The target is the ribonuclease VapC from an unclassified Candidatus Micrarchaeota; the chain used may be one domain of it. VapC proteins are typically the toxin half of bacterial and archaeal toxin-antitoxin pairs. The binder is a nanobody, numbered here straight along its chain.

Nobody has measured binding here: the structures and effects described all come from a structure prediction model.

Target sequence: MPTANNAVFVDSAFFIALIREKDENHQRAVELMDSSKGCLLFTSDIVFSEVVTFLQRKDGSRKACAVVGLLLKSDIEILYGGFDDFGEAISLMDNYNFLSFCDALSIVLANRNKTRKILSFDGDFDKIKGIERVY

Starting binder sequence: QVQLVESGGGLVQPGGSLRLSCAASRSVSDLLYVGWYRQAPGKERESVASHVIGDDPSYADSVKGRFTISRDNAKNTVYLQMNSLKPEDTAVYYCTTLSLAGSSLSWGQGTQVTVSS

Backbone model:
């Protein structure tokens, strides 16, 4: 049975590090994914969009489509944002003006899913109350 | 969880060829990453070849042009074709994979390659 401490949200930078071998954090991302065995992994629709768009731009559509296929087959659950979540995300950006919309919405969705832990190499998450960054 | 079984290692003379096989317990088309590492006695394990789905393969400088990594979807097998082998290629070779399903990093048991006269 999963617990609140067993759930982890995966951000865009973590996915990119995992997928791109030449990323400076690639080896660390692989280690962290391995140590997350048994955890419930979540991400957001906007993280998914950001990752796919980034891969398409940097590595081409063939890779982006292949990775999309793998993510959709995986047990990583995608959380979807609605109108009210967007409003909360904008409020969060107003309080923490260093947050991108993608990061803000992802925090809103993680909070809605009662998920405190975020796999991320972005230290800006350390500035946000209620978030535990796993890096 | 992906189970990996390597085979195809052995003793070969310099200049020879070997093809290593890595049989996977799930479809190799569903793996984000496949790779081959090697470890010689007294040395750290090093990456030899790797392939991220949708990308071109990557190789260590010491093996470029001599080694080729590939996936065979019909046989659920990852290969390492090793040509023009040198004594410096002597090592235990390990297959590794990463699957997004179940967050599975997997390693095989290794297969010995010895290049000697």
């Amino acid at each position: 049975m999963p617990t609140a401490n067993n759930a982890v949200f995966v951000d865009s930078a973590f996915f990119i590090a995992l997928i791109r071998e030449k990323d400076e954090n690639h080896q660390r991302a692989v280690e962290l994914m391995d140590s997350s065995k048994g955890c419930l992994l979540f991400t957001s629709d906007i993280v998914f969009s950001e990752v796919v768009t980034f891969l398409q731009r940097k590595d081409g559509s063939r890779k982006a489509c292949a990775v999309v296929g793998l993510l959709l087959k995986s047990d990583i659950e995608i959380l979807y944002g609605g109108f009210d979540d967007f409003g909360e995300a904008i409020s969060l950006m107003d309080n923490y003006n260093f947050l991108s919309f993608c990061d803000a919405l992802s925090i809103v969705l993680a909070n809605r899913n009662k998920t405190r832990k975020i796999l991320s190499f972005d230290g800006d998450f350390d500035k946000i109350k209620g978030i535990e960054r796993v890096y | 969880q992906v189970q990996l079984v390597e085979s195809g290692g052995g003793l070969v003379q310099p200049g020879g060829s070997l093809r290593l096989s890595c049989a996977a317990s799930r479809s190799v088309s569903d793996l984000l990453y496949v790779g081959w590492y090697r470890q010689a006695p007294g040395k750290e394990r090093e990456s030899v070849a790797s392939h991220v789905i949708g990308d071109d393969p990557s190789y260590a400088d010491s093996v470029k042009g001599r080694f080729t990594i590939s996936r065979d979807n019909a046989k659920n097998t990852v290969y390492l074709q090793m040509n023009s082998l040198k004594p410096e290629d002597t090592a235990v070779y390990y297959c590794t994979t990463l699957s997004l399903a179940g967050s599975s990093l997997s390693w095989g048991q290794g297969t010995q390659v010895t290049v000697s006269s």

In the starting model, all three binder loops (CDRs) touch the target. In CDR1, D30 forms a salt bridge with the target's K73, and L32 rests on I19 and L70. In CDR2, S50 hydrogen-bonds to E21, V52 lies against E21, I53 covers A66 and L70, and D55 pairs with K63. In CDR3, L98 meets L18, L100 sits on L70 and L71, the backbone of G102 hydrogen-bonds to D75, S103 touches M33, and L105 nestles by V30 and D34. This design is the first parent. Try to guess each answer before reading on.

## Trial 1: positions 53 and 105

The variant is I53→K/L105→S. In the parent, I53 in CDR2 covers the target's A66 and L70, while L105 in CDR3 sits against V30 and D34. Would these replacements hurt how this binder sticks to the target?

Result: Yes, they're predicted to hurt, and the parent stays. The model settles on no clear placement for K53 or S105. A likely reason is that both replacements put polar groups where greasy side chains had been, though the pair can't be separated.

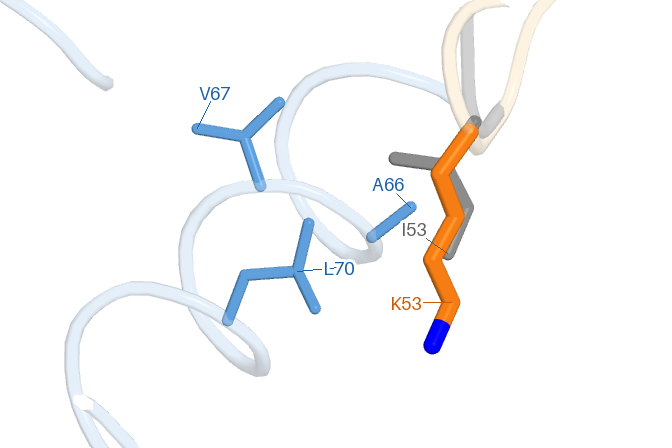
I53→K near the target's A66, V67 and L70, with the old side chain in gray, the new one in orange and the target's residues in blue. Each close-up shows one of several predicted models, with close polar atoms joined by dashes; the text goes by what most predictions agree on, which may be fewer bonds.

## Trial 2: positions 30 and 53

The variant is D30→Q/I53→V. The parent's D30, in CDR1, forms a salt bridge with the target's K73; I53 contacts A66 and L70. Is this variant a stronger binder?

Result: No, it's predicted to be a weaker binder, so the parent is unchanged. Neither new side chain gets a reliable position. Glutamine has no charge to offer K73, and valine is smaller than isoleucine; either change, or both, may contribute.

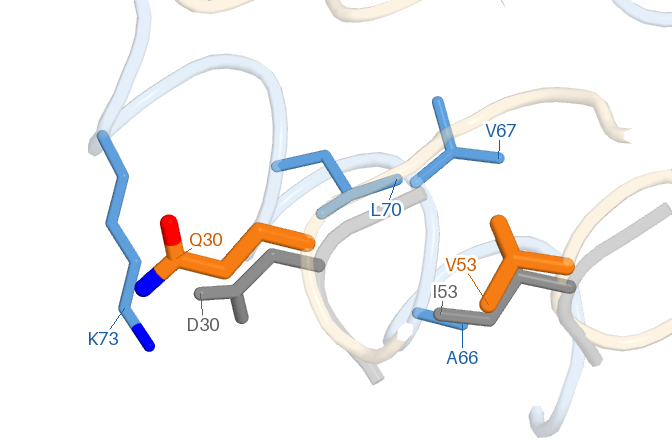
D30→Q and I53→V, with the target's A66, V67, L70 and K73.

## Trial 3: positions 30 and 52

The variant is D30→Y/V52→F. D30 again starts out paired with the target's K73, and V52, in CDR2, lies against E21. Comment on whether these replacements favour or disfavour binding to the target.

Result: They are predicted to disfavour it, and the parent is kept. The model is unsure where Y30 and F52 go. Tyrosine, like glutamine, lacks the negative charge that suits K73, which may be part of the cost; the share due to F52 is unknown.

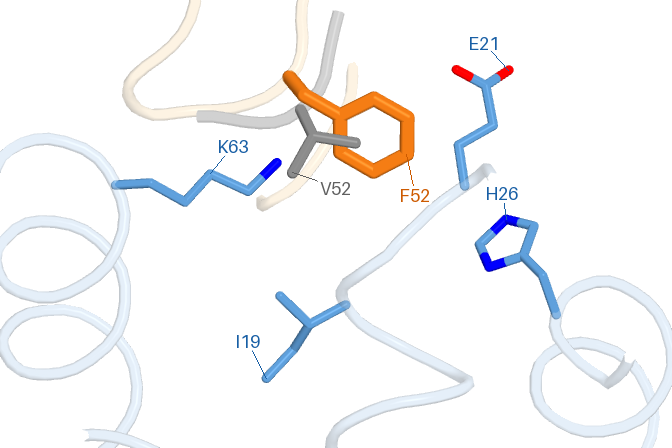
V52→F beside the target's I19, E21, H26 and K63.

## Trial 4: positions 50 and 103

The variant is S50→T/S103→T. S50 in CDR2 hydrogen-bonds to the target's E21, and S103 in CDR3 touches M33. How would binding shift if the binder took on both?

Result: It would probably not shift, so the parent carries on. T50 keeps the hydrogen bond to E21, and T103 still touches M33 while reaching L41 too. Threonine is serine plus a methyl group, so the hydroxyls remain, which may be why little changes.

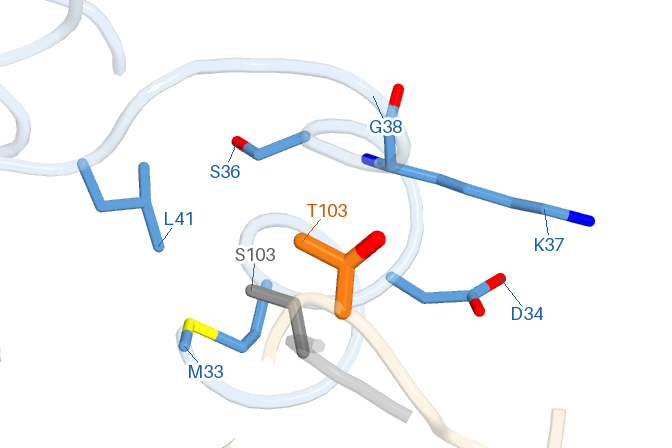
S103→T with the target's M33, D34, S36, K37, G38 and L41.

## Trial 5: positions 32 and 105

The variant is L32→I/L105→V. L32, in CDR1, rests on the target's I19 and L70; L105 sits against V30 and D34. Is this variant an improvement over the parent?

Result: No, it's a predicted step backward, and the parent stays. Neither I32 nor V105 is placed with confidence. Both replacements remain greasy, so lost hydrophobic character isn't the explanation. A poorer fit is possible, but the contacts don't show which position matters.

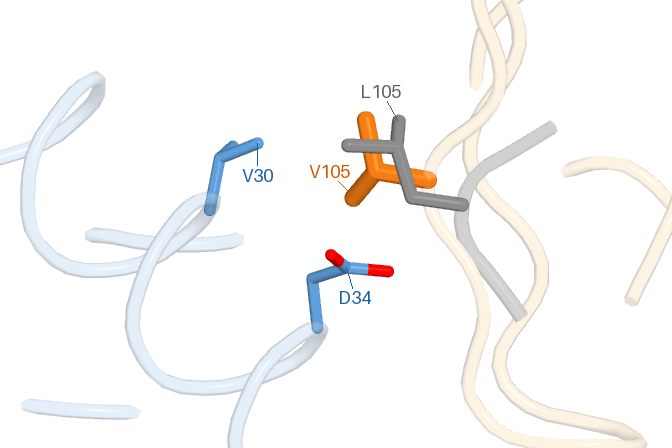
L105→V with the target's V30 and D34.

## Trial 6: positions 33 and 105

The variant is Y33→R/L105→V. In the parent, Y33 in CDR1 makes only slight contact with the target's E21 and H26, while L105 touches V30 and D34. Would this pair hurt how the binder sticks to the target?

Result: No, it should help, according to the model, and this variant becomes the new parent. R33 forms a salt bridge with E21 and a hydrogen bond to H26. V105 keeps D34 but not V30, which L98 now touches. S104 also gains contact with M33 and a hydrogen bond to D34's backbone. Arginine's positive charge suits E21, a plausible source of the gain, although V105 arrived with it.

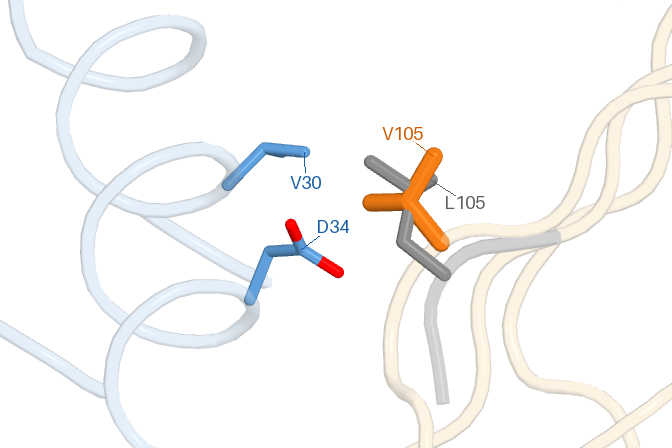
L105→V with the target's V30 and D34, in the variant that also carries Y33→R.

## Trial 7: position 54

The variant is G54→F. In the parent, G54 has no side chain to offer, but its backbone, in CDR2, hydrogen-bonds to the target's R62. Is this variant a stronger binder?

Result: Yes, it's predicted to be stronger, and it becomes the parent. F54 now covers R62, K63 and A66. The whole pose shifts: R33 gives up its salt bridge with E21, keeps H26 and leans on V30, while Y37 gains a hydrogen bond to Q27 and V52's backbone gains one to E21. The broad aromatic ring probably supplies contact surface that glycine lacks.

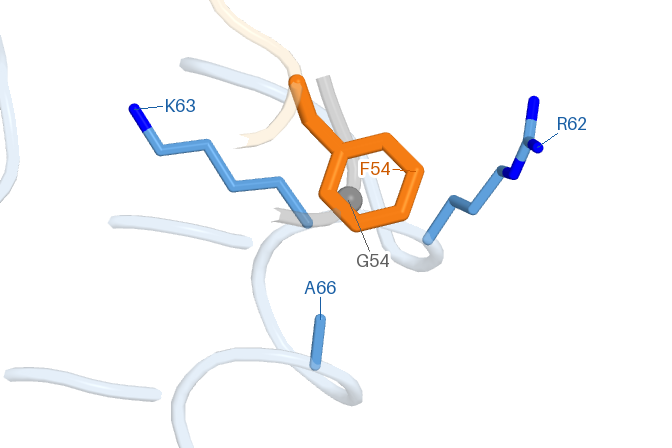
G54→F with the target's R62, K63 and A66.

## Trial 8: position 52

The variant is V52→I. The parent's V52 lies against the target's E21 and hydrogen-bonds to it through its backbone. Comment on whether this replacement favours or disfavours binding.

Result: It's predicted to disfavour binding, and the parent is retained. I52 touches I19 and R20 as well as E21, but the backbone hydrogen bond goes. Nearby, D55 loses its own hydrogen bond to E21's backbone. The extra bulk may gain greasy contact at the price of these polar ones.

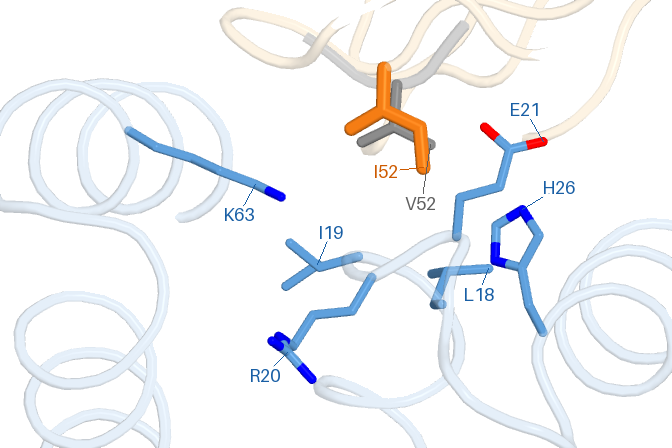
V52→I with the target's L18, I19, R20, E21, H26 and K63.

## Trial 9: position 105

The variant is V105→L, which restores the starting residue in the current parent. V105 touches the target's M33 and D34. How would binding shift?

Result: It would probably not shift, so the parent keeps V105. L105 swaps M33 for V30, still touches D34, and S104 picks up K37. Both side chains are greasy and similar in size, so one may serve about as well as the other here.

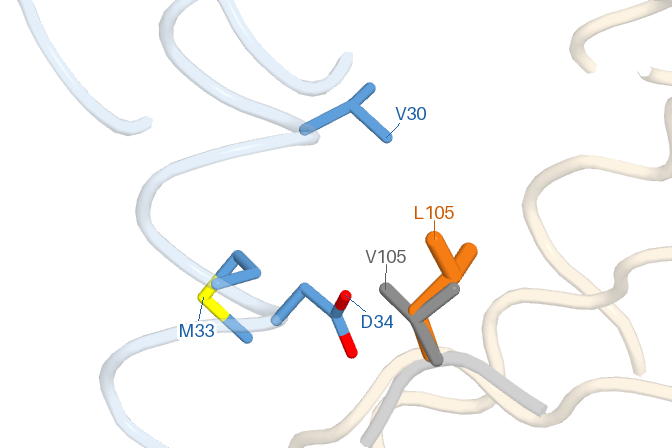
V105→L with the target's V30, M33 and D34.

## Trial 10: position 102

The variant is G102→D. G102, in CDR3, has only marginal contact with the target's D75 in the parent. Is this variant an improvement over the parent for binding?

Result: Yes, a predicted improvement, and it becomes the parent. D102 itself still has only marginal contact with D75, also an acid, so charge offers no obvious benefit. The neighbouring A101 gains a backbone-to-backbone hydrogen bond with D75, which may help, but the contacts don't fully explain the gain.

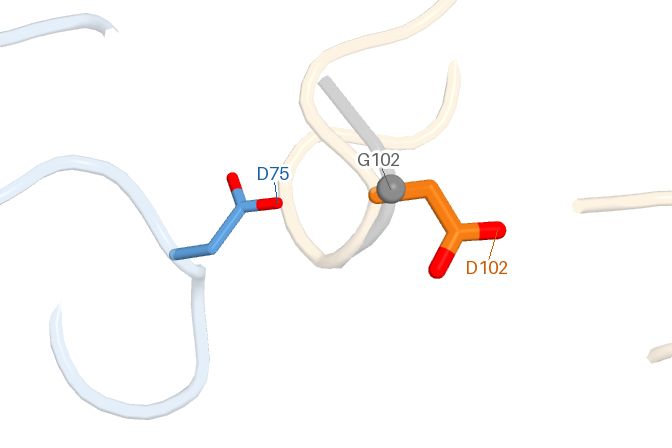
G102→D beside the target's D75.

## Trial 11: position 100

The variant is L100→E. The parent's L100, in CDR3, sits on the target's L70 and L71. Would this replacement hurt how the binder sticks to the target?

Result: Yes, it's predicted to hurt badly, and the parent stands. E100 has no dependable placement. A charged side chain is probably a poor partner for two leucines.

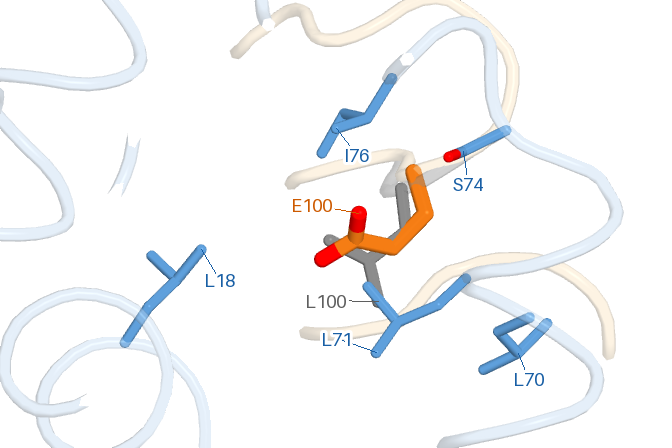
L100→E with the target's L18, L70, L71, S74 and I76.

## Trial 12: position 100 again

The variant is L100→V, a milder change at the same spot against the target's L70 and L71. Is it a stronger binder?

Result: No, it's predicted to be a much weaker binder, and the parent remains. V100 still touches both leucines, so the contact list alone doesn't explain the large drop. Valine is smaller, and may fill the space less well.

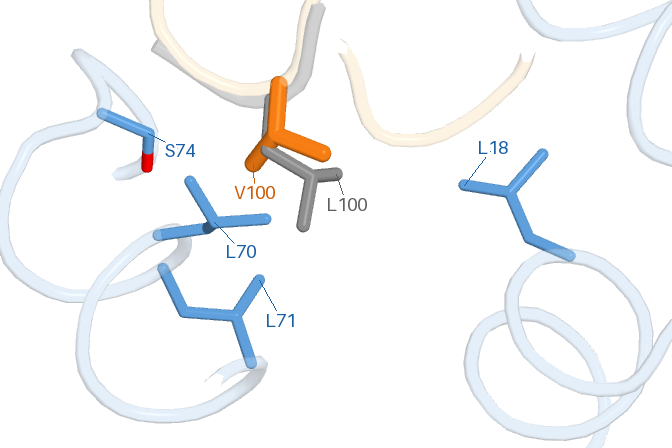
L100→V with the target's L18, L70, L71 and S74.

## Trial 13: positions 33 and 105

The variant is R33→A/V105→Y. In the parent, R33 hydrogen-bonds to the target's H26 and leans on V30; V105 touches M33 and D34. Comment on whether the pair favours or disfavours binding.

Result: It's predicted to disfavour binding strongly, and the parent is kept. A33 has no lasting contact, while Y105 touches V30 and D34. V52 loses its contacts with E21, and D55 loses its hydrogen bond to that residue's backbone, though S58 gains one to E21. Alanine is too small to replace arginine's reach, a likely factor, but Y105 may share the blame.

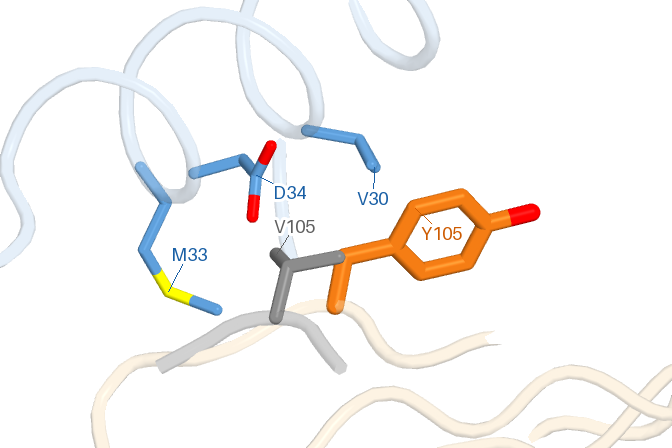
V105→Y with the target's V30, M33 and D34.

## Trial 14: position 33

The variant is R33→W. R33 again starts with its hydrogen bond to the target's H26 and its contact with V30. How would binding shift with this single replacement?

Result: It would likely weaken a great deal, so the parent stays. W33 keeps V30 but loses H26, and the E21 hydrogen bonds from V52's backbone and D55 also disappear. S58 gains one to E21. Tryptophan has bulk but no positive charge, so bulk alone is probably not enough here.

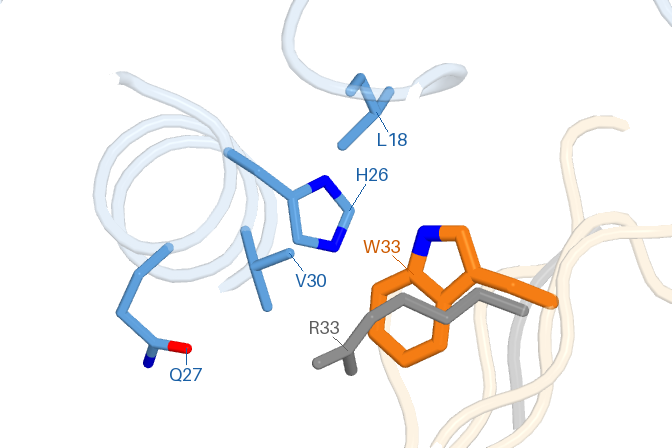
R33→W with the target's L18, H26, Q27 and V30.

## Trial 15: position 54

The variant is F54→V. The parent's F54 covers the target's R62, K63 and A66. Is this an improvement over the parent?

Result: No, it's a predicted step backward, and the parent keeps F54. V54 still touches R62 and K63 but not A66. I53 gains L70, yet R33 loses its hydrogen bond to H26, and V52 and D55 lose theirs to E21. The smaller side chain probably covers less of this surface.

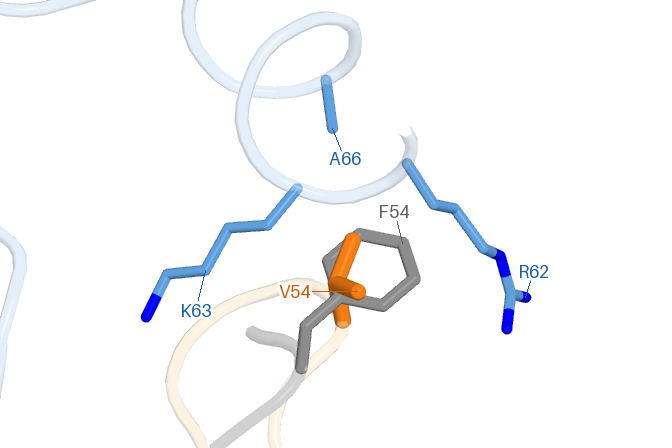
F54→V with the target's R62, K63 and A66.

## Trial 16: position 55

The variant is D55→V. In the parent, D55 forms a salt bridge with the target's K63 and hydrogen-bonds to E21's backbone, despite sitting near the like charges of E21 and D59. Would this replacement hurt how the binder sticks to the target?

Result: Yes, it's predicted to hurt severely, and the parent is unchanged. V55 has no well-defined position. Valine can form neither the salt bridge nor a side-chain hydrogen bond, which likely accounts for much of the loss.

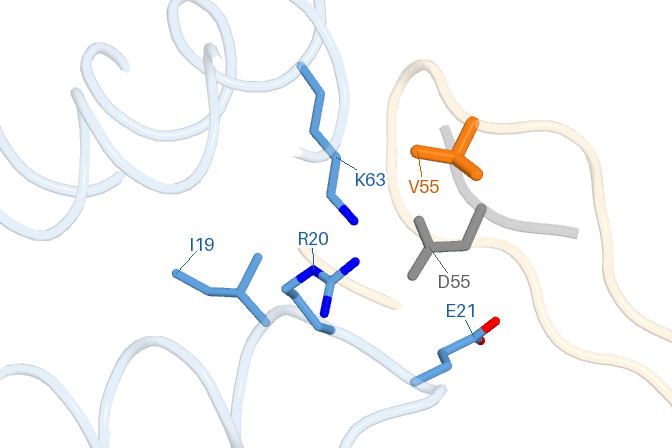
D55→V with the target's I19, R20, E21 and K63.

## Trial 17: positions 54 and 56

The variant is F54→Y/D56→P. F54 covers the target's R62, K63 and A66, while D56 has only a glancing contact with E21. Is this variant a stronger binder?

Result: No, it's predicted to bind about as well, and the parent stays. Y54 keeps all three contacts, and P56 remains at the edge of E21. Tyrosine retains the aromatic ring, which may be what counts.

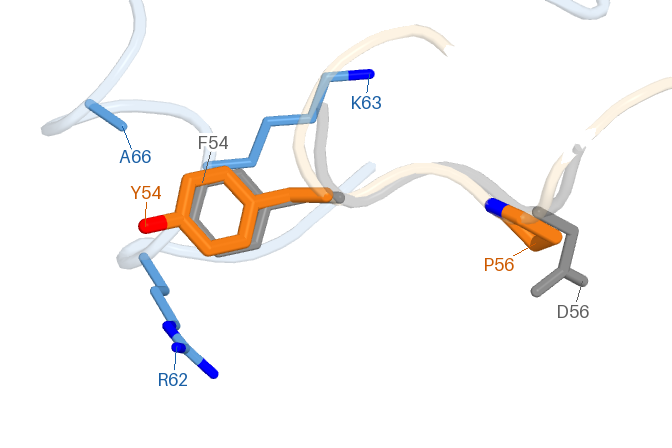
F54→Y and D56→P with the target's R62, K63 and A66.

## Trial 18: position 103

The variant is S103→P. In the parent, S103 touches the target's L41 and hydrogen-bonds to D75. Comment on whether this replacement favours or disfavours binding.

Result: It's predicted to do neither, so the parent is retained. P103 gives up the hydrogen bond but touches M33, L41 and I76. The added greasy contact may offset the lost polar one.

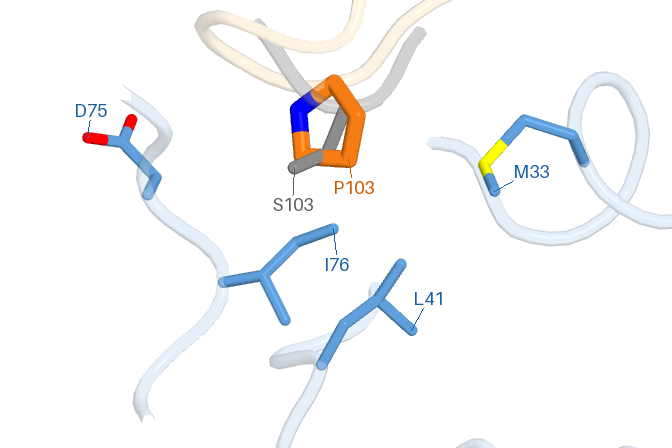
S103→P with the target's M33, L41, D75 and I76.

## The final design

The overall best is the parent left standing: the starting design with Y33→R, G54→F, G102→D and L105→V. It's predicted to bind far better than the start, with moderate confidence in its modelled interface.

Final binder sequence: QVQLVESGGGLVQPGGSLRLSCAASRSVSDLLRVGWYRQAPGKERESVASHVIFDDPSYADSVKGRFTISRDNAKNTVYLQMNSLKPEDTAVYYCTTLSLADSSVSWGQGTQVTVSS

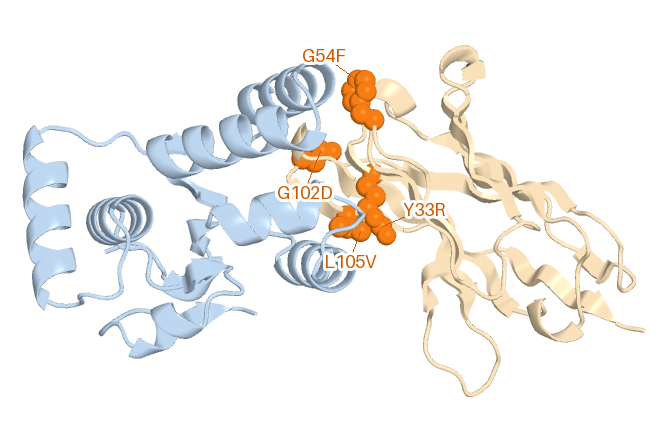
The whole final complex, with the target in pale blue, the binder in pale orange and the side chains that differ from the start as orange spheres.

## What this target wants from a binder

The predictions favor a greasy centre ringed by well-placed polar contacts. At binder position 100, keep leucine over the target's L70 and L71; both a charge and a smaller greasy residue cost heavily. At 54, use an aromatic residue over R62, K63 and A66: phenylalanine outdoes glycine and valine, and tyrosine looks equivalent, though it was tested alongside D56→P.

At 55, keep the acid that serves K63 and E21's backbone. At 33, arginine is favored for reaching H26; tryptophan loses heavily, and alanine does too, though only in a pair. At 52, valine is preferred to isoleucine, perhaps because it preserves the polar contacts with E21.

Some positions look more forgiving. Valine and leucine are near equals at 105 in the later parent, and 103 accepts proline, or threonine when paired with S50→T. Aspartate at 102 is favored for reasons that remain unclear.

Be cautious at 30, 32 and 53: every change there came in a losing pair, so no single replacement can be blamed. Above all, avoid trading away the leucine at 100, the acid at 55 or the arginine at 33.